Designing a minibinder for a bacterial amidohydrolase-related protein

The target is a bacterial protein with an amidohydrolase-related domain. Its site consists mostly of loops, with a few helical residues, and the binder is a helical chain of 94 residues.

Target sequence: MTENGSAKAHAAWISTVVEEVLEPELPILDPHHHLWLDEGHTGWPYTLDDLHNDTGSGHNVVGTVFLECRAQYRTDGPNHLRPVGETEFVTDLAEKSASSSGAEIKAIQAHADVSLGAAVEEVLEAHEIAGRGRFRGVRYITAQNDHPPLAMPSSAVMNDSGYLDGVRRVGDLGYTYDAMVYHPQLAEFVDVARACPQTPIVLDHLGGILGTGPYKDQRGQILEEWKAQMTKIAACSNVFLKLGGIGMPMMGFRWDKRDRPANSVELADAWSDPIQFAIEVFGSERCMFESNFPVDKRGAGYVPLWNSFKRISASYSADEKTDLFHDTAARAYRLPLLAEN

Starting binder: EDRRGRRRFRRLFRDLRASGDPSSPEGRAAIRDLFAELLRLLKARMKKHKKHSRRDRRLLAYLRRMREYFEQSDDDDDLDFILYLLQFYLHYLF

Folding the sequences together gives this model.
């Protein structure tokens, strides 16, 4: 009951920033959003209708990719197969979206415990069946940190042979692996990418640039170290980078604690340098902008967020923007390119 | 059973969101209750299974360490991140 009041207050706060959509015709494939029917991780539901209200709010969003978020897991059966319930849930919504006027959910990145090694194949096969043609791969969060408020419930053992075998198996079966780490783990991530060269790997959220707790007030040094790791990661041709997560509280700006949400100028000012550096070393053909909605909705609305990406990329060519806003994601998740539509 | 325990956690979590301020005495008390419920659920699961899995032992250690840190911390950012993580821990239990 009172949760609806809190969600209503948050929506009112988000709506205090109103912007005209920049480049409203530029097609967008948003490669990273969640859905949940309960309180989720934000404290309020994020349904297909909520997604469509955001994707339909002015930018030309032509499709999206769902990312695992532990929604609607099966409650019975083997633990390693319970995530298939999420794929079943999202597939039903994706089919509904395909027959609606809203942006279609074109692909699903599900959860699988890749530390199972070769045994992960059973999970992938079950997701393929449940996905009915939309399953494109998996994420297994390995982000971990000694600071307890950042300690995800993952083993974070990325040099384990079981983990590496599982990541290889994902690629061998023709699927894409999303990696979510924190920036102190980026050297370990380089080793994963090198050990699994046949697996397309999407590094989420800029590699998890932390700015809270023990990382507070160190952004200059952290970005310098991060740039060194990004250069090494960019040398791994199998790695794509998601340019987003800039509204997440652990990145340190705490947009969510301000009297007003972030506007697109503030977001661009804060993030242009690292994002433009990443585009330089990876190339536009291996970088994709992402919303990470509704997690990033904690600090910014959908329109200002995508406007910020358009401000950051204003000096790039039309072909580079096609990559950054659509075609890189389409290649990473084996969806039609813009010319193929 | 697990379903009843999950509903109890969700109710506590929802009530915390209704309080509006995790850093208040009421908010901190609610976070304590969330930890207590998760630890109860995890310990019950571990007793049900004779051999404790590496995963369950790891989750127990993480939850205990997070609770200890929470009790000593006066940083509002810590409270927000702990709330975010407690949902993940619930899902990893079930």
């Amino acid at each position: 009951m009172t949760e609806n009041g809190s969600a209503k207050a948050h929506a009112a706060w988000i709506s205090t920033v109103v912007e005209e959509v920049l480049e409203p015709e530029l097609p967008i494939l948003d490669p990273h959003h969640h859905l949940w029917l309960d309180e989720g991780h934000t404290g309020w539901p994020y349904t297909l209708d909520d997604l469509h209200n955001d994707t339909g709010s002015g930018h030309n969003v032509v499709g999206t990719v769902f990312l695992e978020c532990r929604a609607q897991y099966r409650t019975d059966g083997p633990n390693h197969l319970r995530p298939v319930g999420e794929t079943e849930f999202v597939t039903d919504l994706a089919e509904k979206s395909a027959s609606s006027s809203g942006a279609e959910i074109k692909a699903i990145q599900a959860h699988a415990d890749v530390s199972l090694g070769a045994a992960v194949e059973e999970v992938l096969e079950a997701h393929e069946i449940a996905g009915r043609g939309r399953f494109r791969g998996v994420r297994y969060i390995t982000a971990q940190n000694d600071h307890p408020p950042l300690a995800m419930p993952s083993s974070a053992v990325m040099n384990d042979s079981g983990y590496l075998d599982g990541v290889r198996r994902v690629g061998d079966l023709g699927y894409t692996y999303d990696a979510m780490v924190y920036h102190p783990q980026l050297a370990e991530f380089v080793d994963v990418a090198r050990a699994c060269p046949q697996t397309p790997i999407v590094l989420d959220h800029l590699g998890g640039i932390l700015g809270t707790g023990p990382y507070k007030d160190q952004r200059g040094q952290i970005l310098e170290e991060w740039k060194a790791q990004m250069t090494k990661i960019a040398a791994c041709s199998n790695v794509f980078l998601k340019l987003g997560g800039i509204g997440m509280p652990m990145m340190g700006f705490r947009w969510d604690k301000r009297d007003r949400p972030a506007n697109s100028v503030e977001l661009a000012d804060a993030w242009s340098d690292p994002i433009q550096f990443a585009i330089e070393v990876f190339g536009s053909e291996r970088c994709m902008f992402e919303s990470n909605f509704p997690v990033d909705k904690r600090g910014a609305g959908y329109v200002p967020l995508w406007n910020s990406f358009k401000r950051i990329s204003a000096s790039y060519s039309a072909d580079e923007k096609t990559d950054l806003f659509h075609d890189t994601a389409a290649r990473a998740y084996r969806l039609p390119l813009l010319a193929e539509n | 059973e697990d379903r009843r325990g999950r509903r109890r956690f969700r109710r506590l979590f929802r009530d915390l969101r209704a309080s509006g301020d995790p850093s208040s005495p009421e908010g901190r008390a609610a976070i304590r209750d969330l930890f207590a419920e998760l630890l109860r659920l995890l310990k019950a699961r571990m007793k049900k299974h004779k051999k404790h899995s590496r995963r369950d032992r790891r989750l127990l250690a993480y939850l205990r360490r997070m609770r200890e840190y929470f009790e000593q911390s006066d940083d509002d950012d810590d409270l927000d991140f702990i709330l975010y993580l407690l949902q993940f821990y619930l899902h990893y239990l079930f």

All structures and binding outcomes here come from computation, not experiment. Each round makes substitutions in the best binder so far, the incumbent, and is compared with it. Substituted residues are always the binder's.

Q: Round 1 makes R65K in helix 3 and Y92E in helix 4. R65 hydrogen-bonds to the backbone of target D146, and Y92 rests on target R70 and P153. True or false: the variant is predicted to bind less tightly.

A: False; predicted binding is roughly equal, and the starting design stays. K65 lies against target P148, while E92 forms a salt bridge with R70 and still touches P153. The gains and losses may cancel.

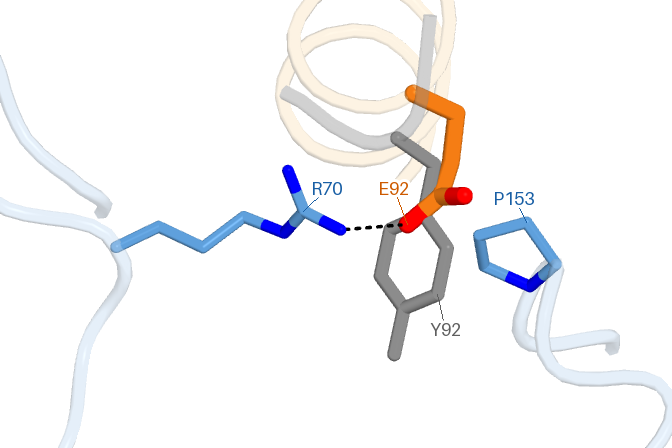
Y92E beside target R70 and P153, with the old side chain gray, the new one orange and target residues blue. Dashes in these pictures mark polar contacts in a single prediction; the description keeps to bonds found in a majority of the models.

Q: Round 2 combines R55K and Y62H in helix 3 with Q87R and Y92E in helix 4. Binder R55 has no lasting contact, Y62 hydrogen-bonds to target Q144, Q87 bonds to the backbone of target G40, and Y92 sits as before. Does this reduce predicted affinity?

A: No, it raises it, and all four substitutions carry forward. R87 keeps the G40 bond and adds salt bridges to target D38 and E39, while E92 pairs with target R70. K55 stays free and H62 only grazes the target. Matching the acidic loop with arginine is a plausible cause, though it is not isolated.

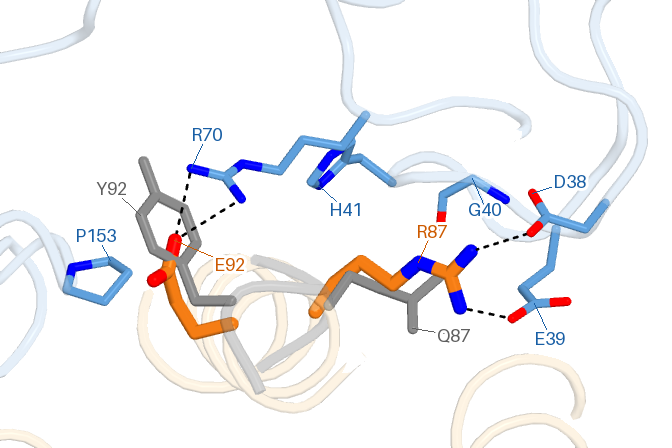
Q87R and Y92E with target D38 to H41, R70 and P153.

Q: Round 3 makes R10Y in helix 1 and F81N in helix 4. R10 forms salt bridges with target D38 and E39; F81 lies against target P149, T212, P249 and M250. What does this do to predicted binding?

A: It strengthens it, and this variant becomes the incumbent. Y10 rests on D38 and E39. N81 still touches P149 and M250, and hydrogen-bonds to T212 and the M250 backbone. A small amide may satisfy polar groups that phenylalanine could only cover, but either substitution could be responsible.

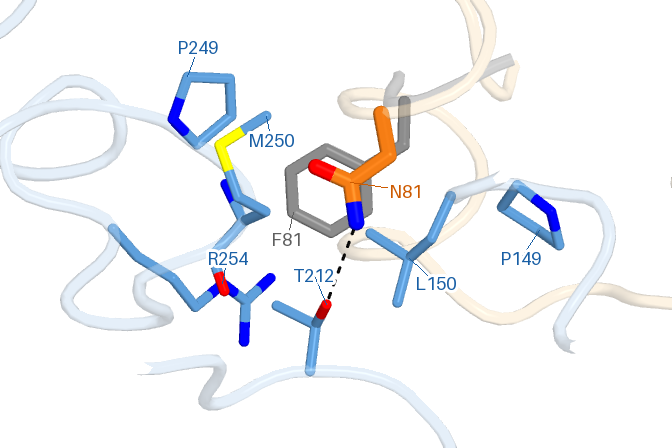
F81N among target P149, T212, P249 and M250.

Q: Round 4 makes Y69F in helix 3, plus I82Y, R87E and E92L in helix 4. Y69 covers target H147 to P149, I82 touches P149, R87 bonds to the backbone of target E39 to H41, and E92 pairs with target R70. True or false: modelled binding is weaker.

A: True, much weaker, so the incumbent stays. F69 and Y82 keep their predecessors' contacts. E87, however, puts negative charge near target D38, and L92 cannot form the salt bridge. Poorer charge matching is the likely cost.

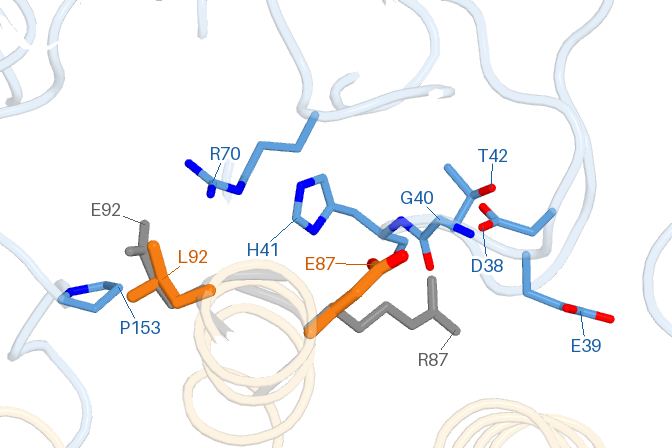
R87E and E92L with target D38 to T42, R70 and P153.

Q: Round 5 makes D15R in helix 1 and Y84F in helix 4. D15 has no stable contact, and Y84 sits against target P249, M250 and V295. Does this reduce expected affinity?

A: No, it leaves it about as is, and neither is kept. R15 also stays clear of the target, and F84 retains the same partners, suggesting that the hydroxyl adds little on this nonpolar patch.

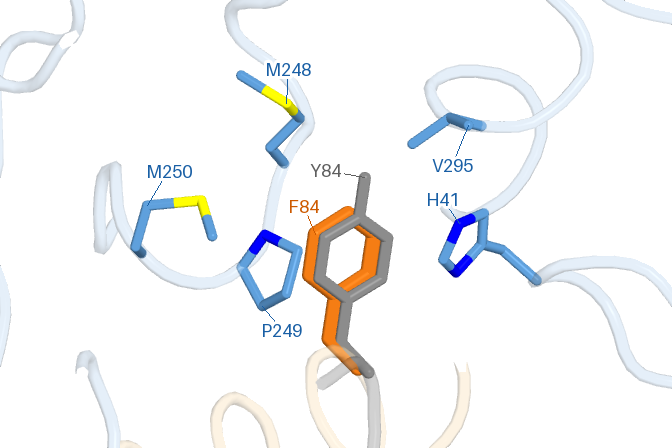
Y84F against target P249, M250 and V295.

Q: Round 6 makes R17N in helix 1, R58N and L59Q in helix 3, and Y89K in helix 4. R17 brushes target S6, T42 and W44, and R58 brushes target S155. L59 and Y89 both rest on target P153, and Y89 hydrogen-bonds to the backbone of target A151. What happens to predicted binding?

A: It weakens sharply, and the variant is dropped. N17 remains marginal, N58 and Q59 lose contact, and K89 only skims P153, without the A151 bond. Stripping nonpolar cover from that proline probably hurts.

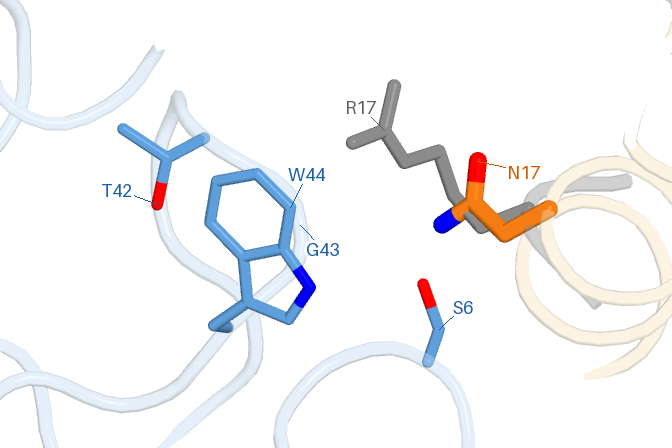
R17N near target S6, T42, G43 and W44.

Q: Round 7 makes A18D in helix 1 and H52D in a loop. Neither old residue holds a steady contact. True or false: the variant is expected to bind less tightly.

A: False; it is predicted to bind about equally and is not kept. D18 just reaches target T2 and S6, and D52 remains free. Both seem too peripheral to matter much.

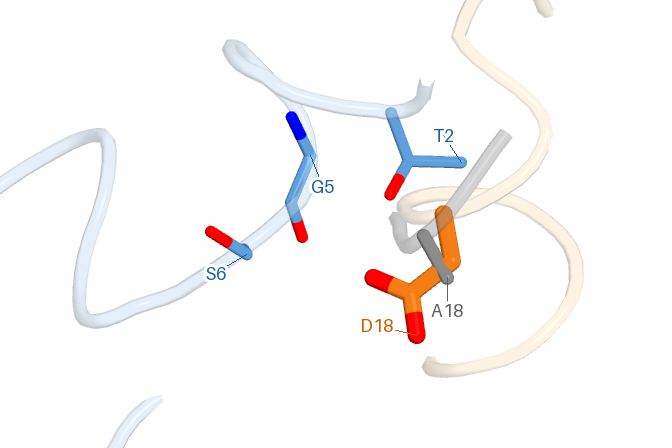
A18D near target T2, G5 and S6.

Q: Round 8 pairs R17Q with Y84F. Binder R17 brushes target S6, T42 and W44, and Y84 lies on target P249, M250 and V295. Does this reduce modelled affinity?

A: No, it is much the same, and the incumbent stands. Both new residues keep the old contacts. This suggests that the charge at 17 is dispensable and points suspicion for round 6 toward its other substitutions.

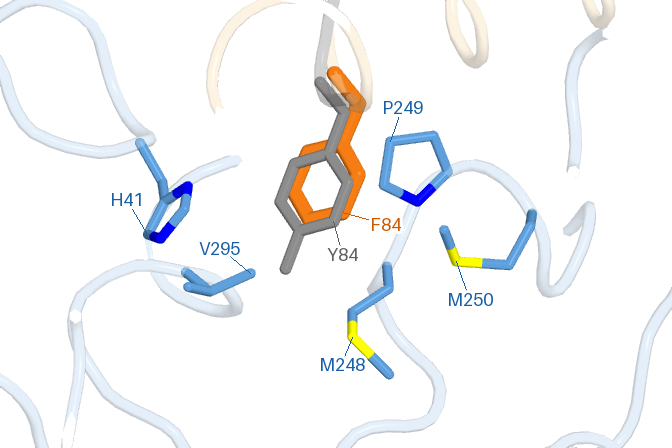
Y84F beside target M248, P249, M250 and V295.

Q: Round 9 makes R14H in helix 1 and H91L in helix 4. R14 forms a salt bridge with target E39, and H91 leans on target R70. What does this do to predicted binding?

A: Nothing notable; it holds steady, and neither is adopted. H14 hydrogen-bonds to the backbone of target G43, and L91 touches target G40, H41 and R70. These contacts may offset the lost salt bridge.

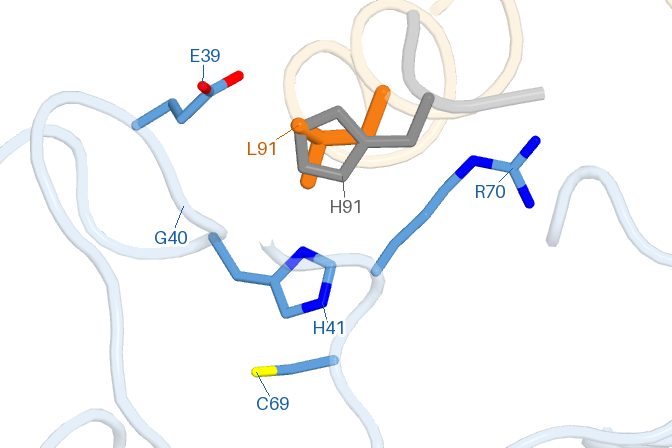
H91L with target G40, H41 and R70.

Q: Round 10 makes R58V and L59Y in helix 3. R58 grazes target S155, and L59 rests on target P153. True or false: predicted binding is weaker.

A: False; it is roughly equal, so the incumbent remains. V58 settles against S155. Y59 covers P153 and S154 and hydrogen-bonds to the P153 backbone. Unlike glutamine, a ring appears able to take over leucine's role.

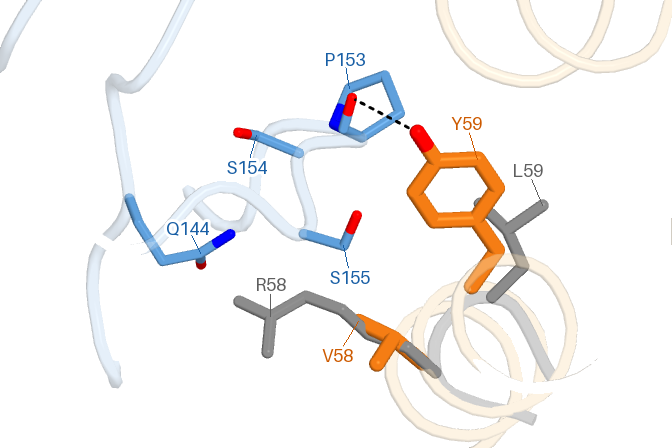
R58V and L59Y along target P153, S154 and S155.

Q: Round 11 makes D76N, D80P, F88Y and Y89F, all in helix 4. D76 skims target R254, and D80 pairs with target K257 near D256. F88 touches target H41, M152 and P153, while Y89 rests on P153 and bonds to the A151 backbone. Does this reduce predicted affinity?

A: Yes, it does, and the variant is set aside. N76 makes a backbone hydrogen bond with R254, P80 meets target P249 and R254, and Y88 trades H41 for R70. F89 keeps P153 but lacks the hydroxyl to bond to A151. That loss, the lost salt bridge or proline straining the helix could each contribute.

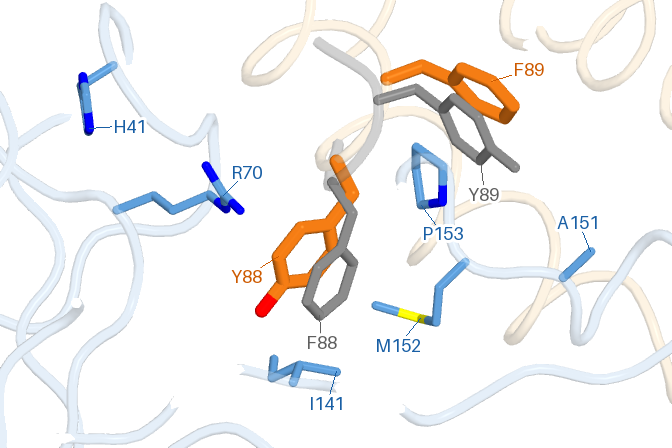
F88Y and Y89F with target H41, R70 and A151 to P153.

Q: Round 12 makes D78Y and Y89I in helix 4. D78 hydrogen-bonds to target H147 and touches P149; Y89 engages target A151 and P153. What happens to modelled binding?

A: It weakens greatly, and neither is kept. Y78 reaches target T212, I89 touches P153 without the A151 bond, and the binder shifts position. Extra bulk at 78 may displace it, although every replacement of Y89 has also accompanied a decline.

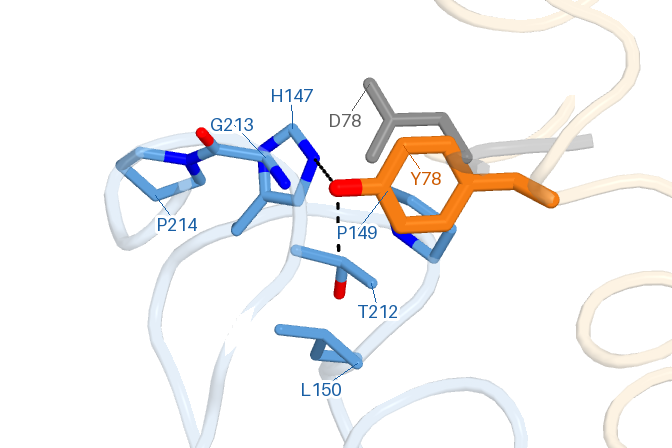
D78Y among target H147, P149 and T212.

Q: Round 13 makes Y69E in helix 3 and Y84T in helix 4. Y69 covers target H147 to P149, and Y84 covers target P249, M250 and V295. True or false: the variant is predicted to bind less tightly.

A: False; predicted binding is about equal, and the incumbent stays. E69 still touches P148 and P149, but T84 leaves its patch and merely brushes target H41. The contacts do not explain why losing both rings costs so little.

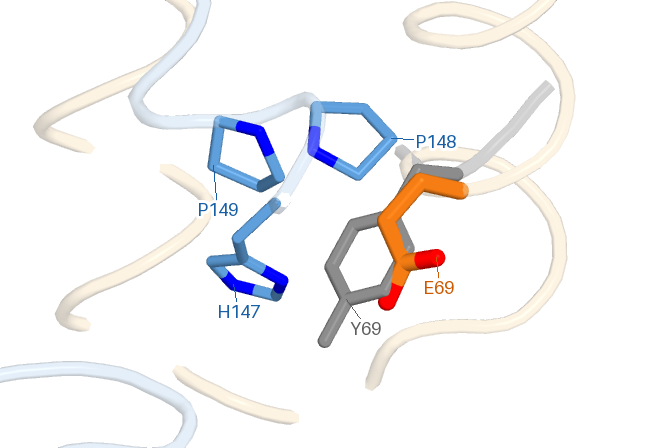
Y69E beside target H147, P148 and P149.

Q: Round 14 makes F13H in helix 1, L59I in helix 3, and D78H and E92R in helix 4. F13 rests on target G43 and L59 on target P153; D78 bonds to target H147, and E92 pairs with target R70. Does this reduce expected affinity?

A: Yes, by a large margin, and the variant is discarded. H13 bonds to target E39, I59 loses contact, H78 bonds to H147 and T212, and R92 hardly reaches R70. The binder shifts again. A ring at 78, the uncovered proline and a reversed charge at 92 are all plausible causes.

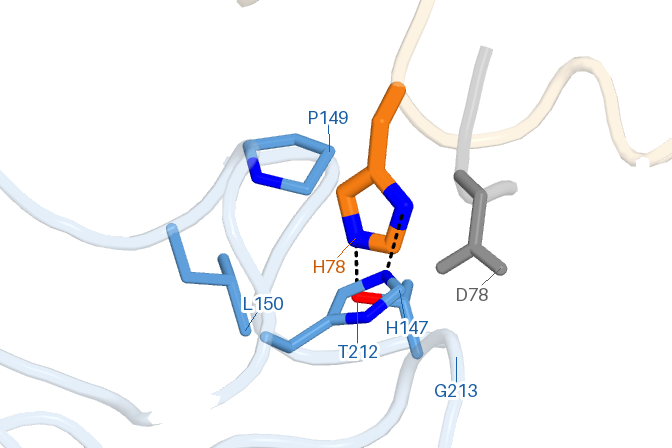
D78H among target H147, P149, L150 and T212.

Q: Round 15 makes L85V and H91G in helix 4. L85 lies on target L150 and A151, and H91 on target R70. What does this do to predicted binding?

A: Nothing notable, and neither is adopted. V85 touches target M152 instead, while G91 only grazes target R70 and Y73. Both positions seem to tolerate smaller residues.

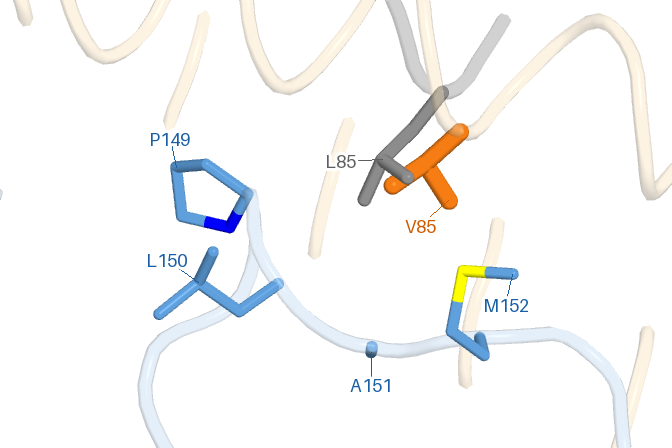
L85V beside target L150, A151 and M152.

The best design comes from round 3 and carries R10Y, R55K, Y62H, F81N, Q87R and Y92E. It is predicted to bind far better than the start, with a confidently modelled interface.

Final binder: EDRRGRRRFYRLFRDLRASGDPSSPEGRAAIRDLFAELLRLLKARMKKHKKHSRKDRRLLAHLRRMREYFEQSDDDDDLDNILYLLRFYLHELF

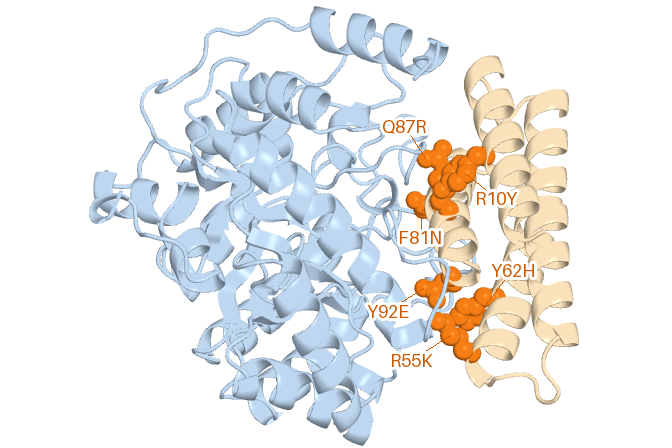
The final complex, with the target pale blue, the binder pale orange and side chains that differ from the start as orange spheres.

The predictions favor an interface carried by binder helix 4, though substitutions always come in groups and individual roles are inferred. They favor arginine at 87 facing the target's acidic D38 to H41 loop, a small aspartate at 78 beside target H147, and asparagine at 81 bonding to target T212 and M250, a change that arrives with Y10. Target P153 appears to want cover from leucine or tyrosine at binder 59 and from tyrosine at 89, whose hydroxyl also reaches the A151 backbone. Glutamate at 92 suits target R70, although tyrosine fares similarly in the starting design.

Binder positions 69, 84, 85 and 91 touch the target but accept some variation. The predictions caution against an acid at 87, leucine or arginine at 92, rings at 78, proline at 80, glutamine or isoleucine at 59, and replacing Y89.